Engineer: A helix-borne tryptophan distinguishes this site on tropinesterase from Hyphomicrobiales. The target sequence is MVEPISQELFLALKRTALLPNGLRFSYVEMGDPNGVPVLLLHGFTDSARSWSLVAPYLATGFRLIAPDLRGHGDSDKPEGCYTIPEMANDVRFLIEVLGLAPTHVVGHSLGGRLAQAVAERWPHIIGRIVLVSTSATLRERRGWLWENIQMLRDPIDPGSAFMREWCCGAVPVDEVFLAYARRESAAVPSRIWHSIYYEQLAYDPSPLLQDISTATLILRGEEDLIATEEHQENMREAIAGAEFISLPGHGHNPHWEDPEKLAALIATFLGRS

The starting design, a 68-residue minibinder, is SDDDLDEEQKEDVEPVAEYVKDNHKHWTEDQGEEKVLNILKNFLTPEQLEKAKPFIKAFIKFLREEDQ

The two are predicted to dock like this:
Amino acid sequence: MVEPISQELFLALKRTALLPNGLRFSYVEMGDPNGVPVLLLHGFTDSARSWSLVAPYLATGFRLIAPDLRGHGDSDKPEGCYTIPEMANDVRFLIEVLGLAPTHVVGHSLGGRLAQAVAERWPHIIGRIVLVSTSATLRERRGWLWENIQMLRDPIDPGSAFMREWCCGAVPVDEVFLAYARRESAAVPSRIWHSIYYEQLAYDPSPLLQDISTATLILRGEEDLIATEEHQENMREAIAGAEFISLPGHGHNPHWEDPEKLAALIATFLGRS
Amino acid sequence: SDDDLDEEQKEDVEPVAEYVKDNHKHWTEDQGEEKVLNILKNFLTPEQLEKAKPFIKAFIKFLREEDQ
């Protein structure tokens, strides 16, 4: 029997870790405390809560660790230094402090870029990786996200049209979860929205992808307008032996849209020996 | 240089200059140039990028000297 995690009480699950670089990270531990470690990395402007719908279905046999990344949720929000390599270093430090090595890593969007960076730089501290709704590079063609990012000003309204479109699913998503997700995204200061957005545009790991030898599963919703089919194809071709699963009817947030299905795909891949 | 940019490109480039002003103190000159070029290739042609390189270098160098 799968017990859902209360969205109202989710904050009470958070713990704190002090990283060697002086940053204080908030994280949630879920699942089996004696299970195989799995680090769950949220996307741009999300938080550890992003995994709350998946975690109950993934809990058997896995010790799930979901941090708030720098600048997000209840983790420290330093001035500057929001590069992908620096944020990947935070992930490596968290693995070290919590004694998780070797750990599997599941990364969504921004978190998927961090998972790729960690796999490239420190393959010995990770097991398998699962890349959800992500790409190696971010390419803009003057679009909806670019335009809305430029207009952001503090305080960001969690009820705005932009927030409703940003935190949504291609299919209905639990409305209580979405209300909390939108408030948490809106709580990210506009300077950090801008910094991380531009740092993602500035980051090009293309020459390094072929160095990823880690067993990799790539999951993409067919309706995903951010992690496009072209970007997925480039990752698949560069990462040797990567497996790919297309998710018909799903968009950018399949872990919100069908958490049971997504957990089953993750568990199947991570359970292989 | 900038005369080659259409109106949409000028609007796209202006926020990049603000990003550089806000963040350059965390970068070496080479890191700054690489970052700006990676961002601008989303909006500029390869020919426009080549023309922009010396201005990008000069801009970052100017900002770093001003901070000293």
């Amino acid at each position: 029997m799968v017990e859902p995690i209360s969205q109202e009480l989710f904050l009470a699950l958070k713990r704190t870790a002090l990283l060697p670089n002086g940053l204080r990270f908030s994280y949630v531990e879920m699942g089996d405390p004696n299970g195989v470690p799995v680090l769950l990395l949220h996307g741009f402007t999300d938080s550890a809560r992003s995994w709350s719908l998946v975690a109950p279905y993934l809990a058997t046999g896995f010790r799930l660790i979901a941090p708030d990344l720098r600048g997000h949720g209840d983790s420290d929000k330093p001035e500057g230094c929001y590069t992908i390599p620096e944020m990947a270093n935070d992930v490596r430090f968290l693995i070290e402090v919590l004694g998780l090595a070797p750990t599997h890593v599941v990364g969504h969007s921004l978190g998927g870029r961090l998972a790729q960076a960690v796999a490239e730089r420190w393959p010995h501290i990770i097991g398998r990786i699962v890349l959800v709704s992500t790409s190696a590079t971010l390419r803009e063609r003057r679009g909806w996200l670019w335009e809305n990012i430029q207009m952001l000003r503090d305080p960001i309204d969690p009820g705005s049209a932009f927030m409703r479109e940003w935190c949504c699913g291609a299919v209905p998503v639990d409305e209580v979860f979405l209300a909390y997700a939108r408030r948490e995204s809106a709580a990210v200061p506009s300077r950090i929205w801008h910094s991380i957005y531009y740092e993602q545009l500035a980051y090009d790991p293309s020459p390094l992808l072929q160095d990823i030898s880690t067993a990799t599963l790539i999951l993409r919703g067919e309706e995903d307008l951010i992690a496009t089919e072209e970007h997925q194809e480039n990752m698949r071709e560069a990462i040797a032996g990567a497996e790919f699963i297309s998710l018909p009817g799903h968009g950018h947030n399949p872990h919100w849209e069908d958490p049971e299905k997504l957990a089953a795909l993750i568990a199947t891949f991570l359970g292989r020996s | 240089s900038d005369d080659d940019l259409d109106e949409e490109q000028k609007e796209d480039v202006e926020p990049v200059a603000e990003y550089v002003k806000d963040n350059h103190k965390h970068w070496t000159e080479d890191q700054g140039e690489e970052k700006v070029l990676n961002i601008l290739k989303n909006f500029l042609t390869p020919e426009q990028l080549e023309k922009a390189k010396p201005f990008i270098k000069a801009f970052i160098k100017f900002l770093r000297e001003e901070d000293q």

Analyst: Every structure and binding outcome here is a computational prediction, not a measurement.

Engineer: The first step substitutes Glu8→Asn in the binder's first helix. What happens to binding?

Analyst: Predicted binding stays put. Asparagine still rests against target Arg142 but loses glutamate's salt bridge to it, suggesting that this charge pair is dispensable. Glu8 stays.

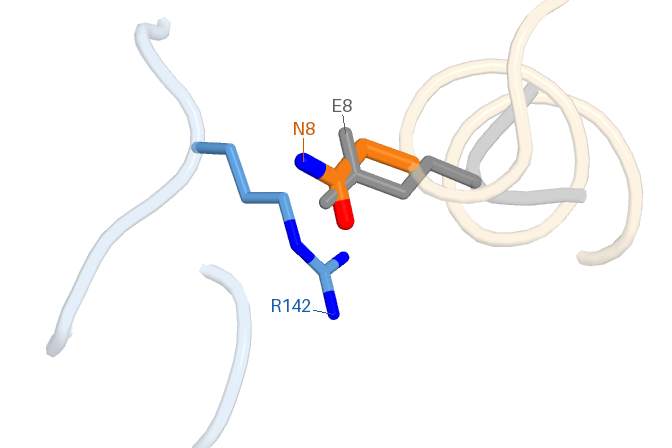
Glu8→Asn, with the old side chain gray, the new one orange and target Arg142 blue. The close-ups each come from a single predicted structure, whose polar contacts are dashed; the text goes by what most predictions agree on, which may be fewer bonds.

Engineer: Imagine changing only Asp12→Asn, one turn along. How does affinity compare?

Analyst: Modelled affinity is comparable. The salt bridge to target Arg142 goes, while packing against it and a hydrogen bond to target Trp146 survive. Binder Tyr19 also loses its packing against target Glu199. Asp12 stays.

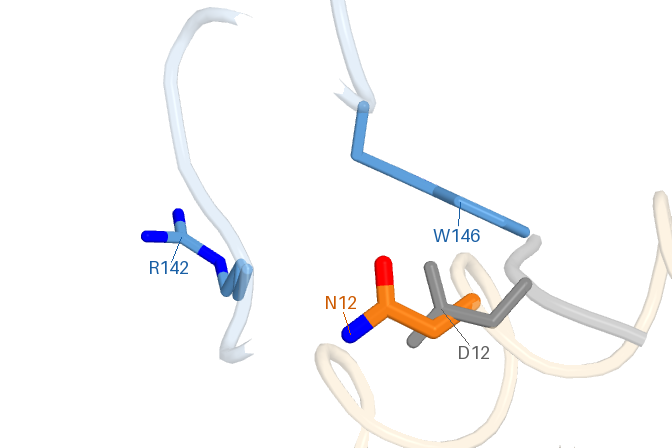
Asp12→Asn beside target Arg142 and Trp146.

Engineer: Evaluate Tyr19→His, also in the first helix.

Analyst: No discernible effect is predicted. Histidine, another polar ring, preserves the contacts with target Tyr198 and Glu199, including the hydrogen bond to Glu199, and adds target Ser195. Binder Pro15 gains contact with target Tyr198. Tyr19 remains.

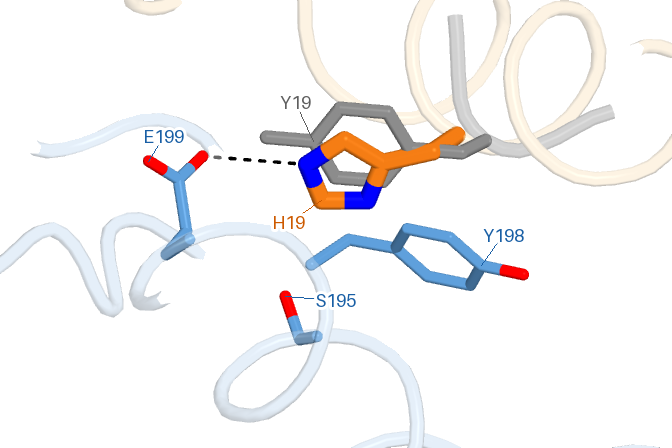
Tyr19→His with target Ser195, Tyr198 and Glu199.

Engineer: What happens with Phe43→Ala, in the second helix?

Analyst: Predicted binding decreases. Phenylalanine lies against target Trp146, and alanine probably cannot replace that aromatic surface, though the variant's placement is too uncertain to read its contacts. Phe43 stays.

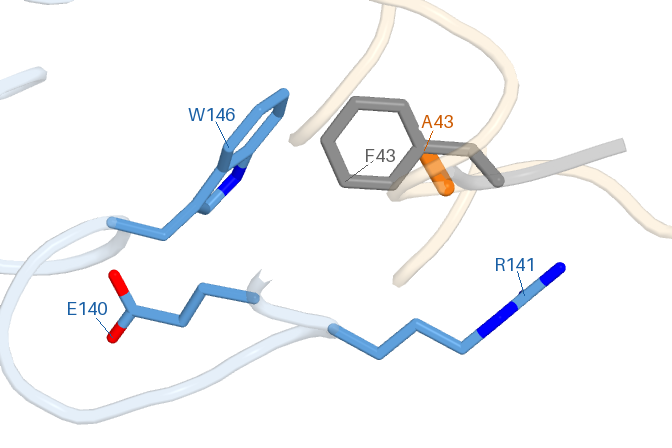
Phe43→Ala with target Glu140, Arg141 and Trp146.

Engineer: How would Glu11→Met, in the first helix, compare?

Analyst: Expected affinity is roughly unchanged. Glutamate only grazes target Arg142, and methionine finds no lasting partner. Binder Tyr19's packing against target Glu199 lapses without evident cost. The starting design stands.

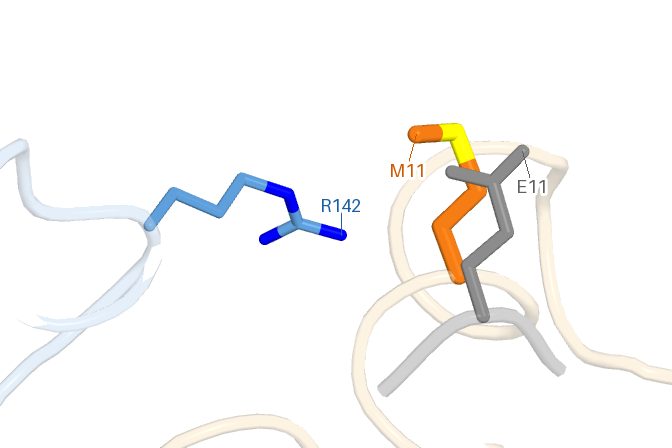
Glu11→Met near target Arg142.

Engineer: Assess Lys35→Asn, in the second helix.

Analyst: Predicted affinity increases greatly. Asparagine keeps contact with target Ala202 but gives up lysine's salt bridge to target Glu199. Binder Trp27 now touches and hydrogen-bonds to that glutamate, and binder Tyr19 reaches target Ser195. The long lysine may have been obstructing a better partner. This becomes the best design so far.

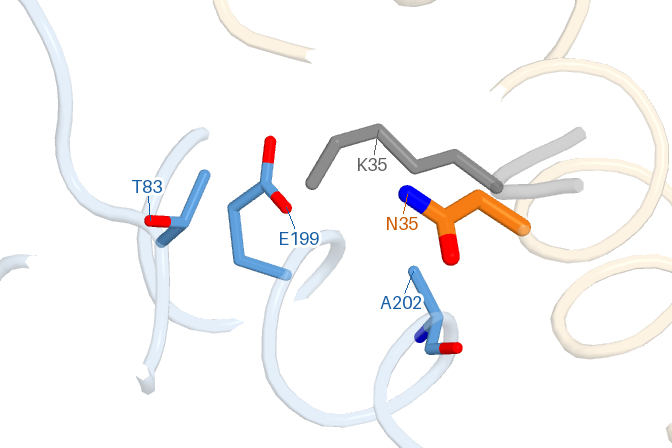
Lys35→Asn with target Thr83, Glu199 and Ala202.

Engineer: What does adding Pro15→Tyr, in the first helix, do?

Analyst: Modelled binding increases, and the substitution carries forward. In this background both residues touch target Trp146 and Gln150, and binder Glu11 loses a salt bridge to target Arg142. Tyrosine plausibly offers more packing surface while restoring the helical backbone hydrogen bond that proline cannot donate.

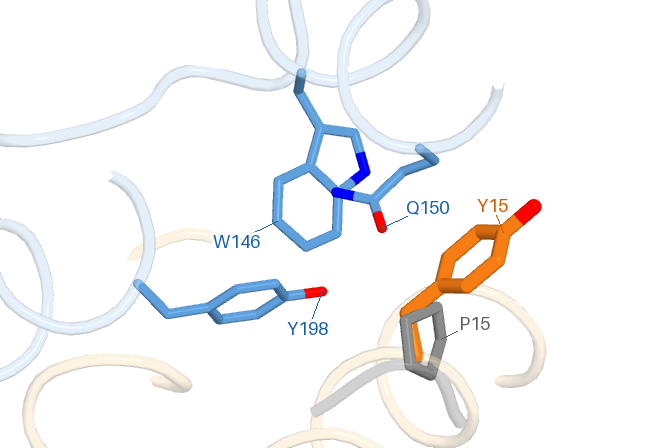
Pro15→Tyr with target Trp146, Gln150 and Tyr198.

Engineer: Picture the best design so far with Trp27→His, in the loop. How does it compare?

Analyst: Predicted affinity is far lower. Histidine loses tryptophan's packing and hydrogen bond with target Glu199, probably for lack of reach. Among other shifts, binder His24 bonds to that glutamate instead, while binder Tyr15 and His26 part from target Trp146 and Gly80 respectively. Trp27 stays.

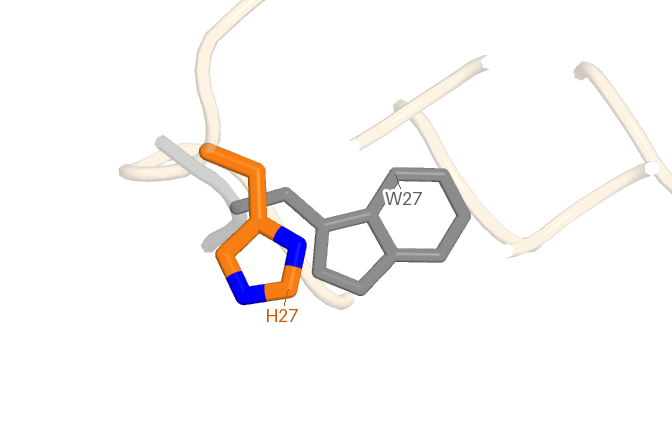
Trp27→His, with the old binder superimposed on the new pose.

Engineer: Evaluate Ile39→Ser, in the second helix.

Analyst: Computed affinity drops sharply. Isoleucine nestles against target Tyr198, Leu201 and Ala202, a hydrophobic patch that small, polar serine presumably covers poorly. The variant cannot be placed reliably. Ile39 remains.

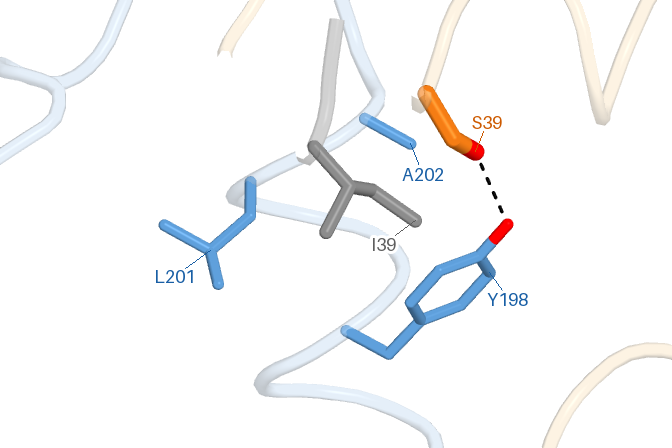
Ile39→Ser with target Tyr198, Leu201 and Ala202.

Engineer: What happens if the next step is Asn35→Ile?

Analyst: Predicted binding decreases steeply, so Asn35 stays. Both residues touch target Ala202, but binder Trp27 loses its packing against target Glu199, and binder Tyr19 its hydrogen bond to target Ser195's backbone. Removing lysine is apparently insufficient: a compact polar side chain may accommodate these neighbours better than a branched hydrophobic one.

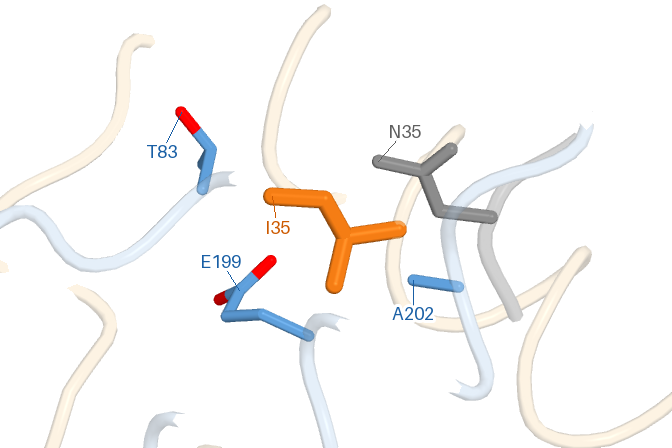
Asn35→Ile with target Thr83, Glu199 and Ala202.

Engineer: Imagine Tyr19→His in the current background. How does affinity compare?

Analyst: It is predicted to be much lower. Histidine retains packing against target Ser195, Tyr198 and Glu199, and the hydrogen bond to Glu199, but misses the one to Ser195's backbone. The starting design lacks that bond, which may explain why it tolerates the same substitution. Tyr19 stays.

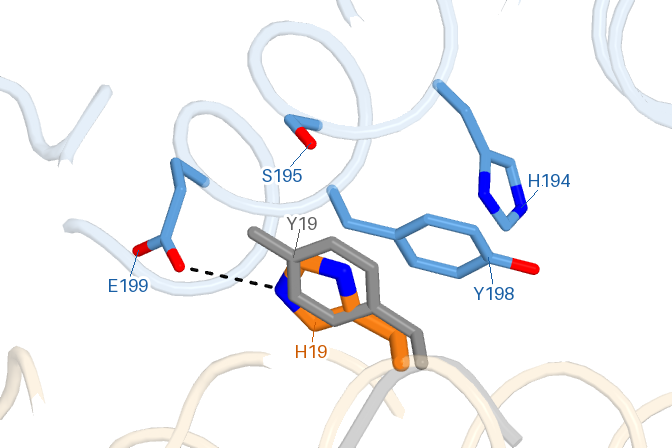
Tyr19→His with target His194, Ser195, Tyr198 and Glu199.

Engineer: Assess Asn42→Asp, in the second helix.

Analyst: Modelled affinity decreases. Aspartate preserves packing against target Arg139 and Glu140 and the hydrogen bond to Glu140's backbone, and even adds a salt bridge to Arg139. These contacts don't explain the decline. Asn42 stays.

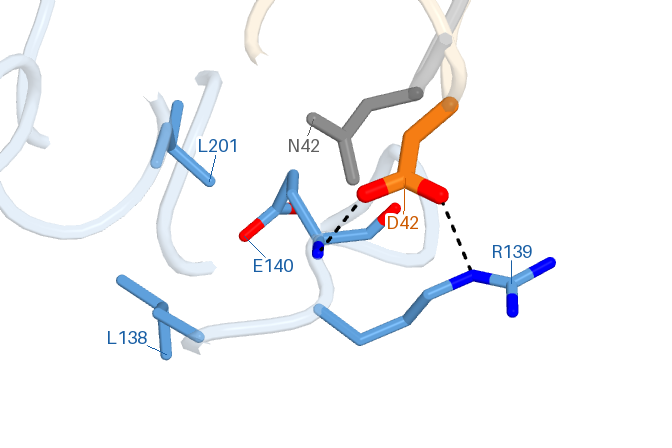
Asn42→Asp with target Leu138, Arg139, Glu140 and Leu201.

Engineer: What does Tyr19→Pro do to binding?

Analyst: Expected binding falls greatly, and no dependable bound arrangement emerges. Proline cannot supply tyrosine's hydrogen bonds to target Ser195 and Glu199, and may also distort the first helix. Tyr19 is kept.

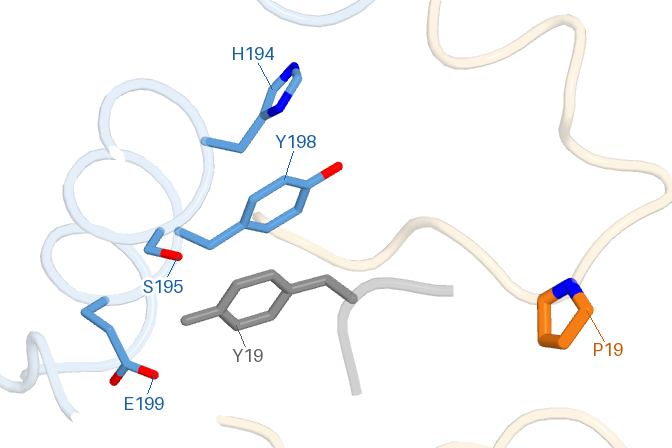
Tyr19→Pro overlaid on the earlier design's pose, with target His194, Ser195, Tyr198 and Glu199.

Engineer: How does a version with His26→Trp, at the first helix's end, compare?

Analyst: Its predicted affinity is higher. Histidine touches target Gly80 and Cys81, and tryptophan extends that contact to target Glu79. The broader ring probably covers more of this loop, where glycine leaves the backbone accessible. Trp26 carries forward.

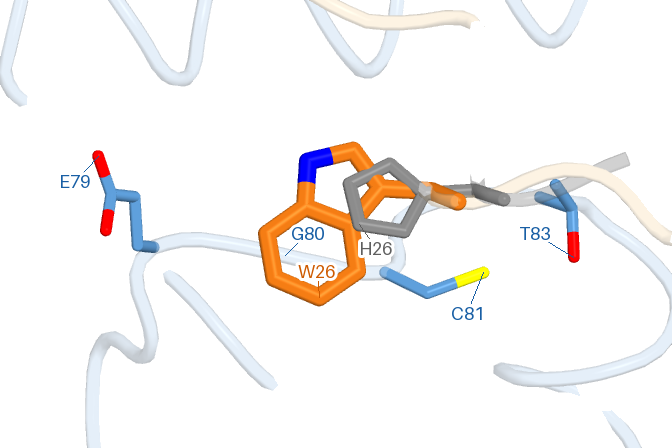
His26→Trp with target Glu79, Gly80, Cys81 and Thr83.

Engineer: Evaluate Gln9→Val, in the first helix.

Analyst: Computed affinity decreases sharply. Glutamine only brushes target Arg142, and valine makes no persistent contact. Farther away, binder Tyr15 loses target Trp146, and binder Trp26 loses target Glu79 and Gly80. Binder His24 and Asn42 gain hydrogen bonds to target Glu199 and Leu201's backbone respectively, so the binder may be sitting differently. Gln9 stays.

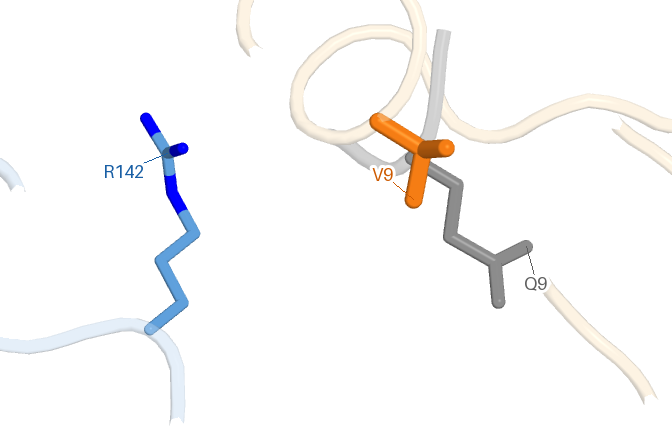
Gln9→Val near target Arg142.

Engineer: And what happens with Gln9→Trp?

Analyst: Predicted binding decreases greatly. Tryptophan finds no steady partner either, and binder Phe43 loses contact with target Glu140. Both replacements are more hydrophobic than glutamine, hinting at a polar preference, but direct contacts leave the size of these losses unexplained. Gln9 remains.

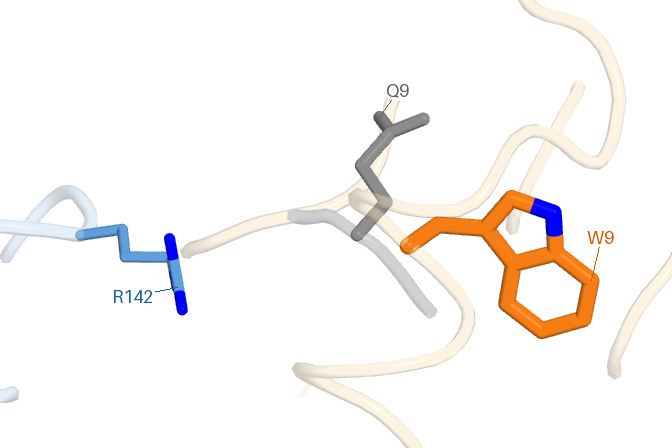
Gln9→Trp near target Arg142.

Engineer: Which design is best overall?

Analyst: Pro15→Tyr + His26→Trp + Lys35→Asn, which is predicted to bind far better than the start, with a confidently modelled interface. Its sequence is SDDDLDEEQKEDVEYVAEYVKDNHKWWTEDQGEENVLNILKNFLTPEQLEKAKPFIKAFIKFLREEDQ

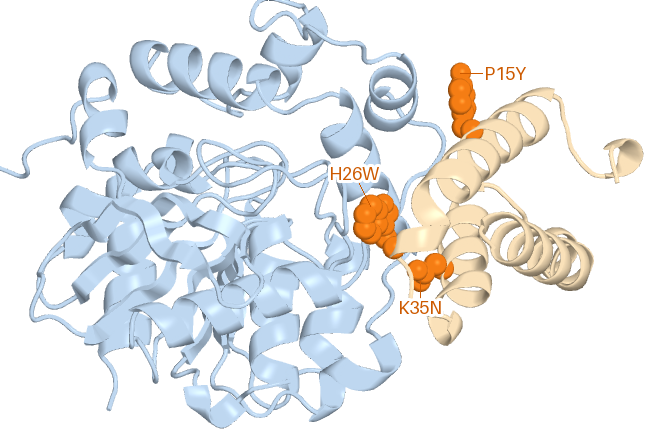
The whole complex, target pale blue and binder pale orange, with binder Tyr15, Trp26 and Asn35 as orange spheres.

Engineer: What does this target want from a binder?

Analyst: The predictions favor hydrophobic Ile39 against target Tyr198, Leu201 and Ala202, aromatic Tyr15 and Phe43 against target Trp146, and the broad ring of Trp26 over the target's Gly80 loop. They favor long, hydrogen-bonding aromatics, binder Tyr19 and Trp27, around target Glu199, with Tyr19 also bonding to target Ser195's backbone. Neutral polar side chains suit binder positions 9, 35 and 42.

They argue against shrinking those hydrophobic and aromatic anchors, putting proline at binder position 19, or making positions 9 and 35 hydrophobic. Salt bridges are a poor guide here: those from binder Glu8 and Asp12 are individually dispensable in the starting design, and asparagine is predicted to outperform the bridging residue at both 35 and 42.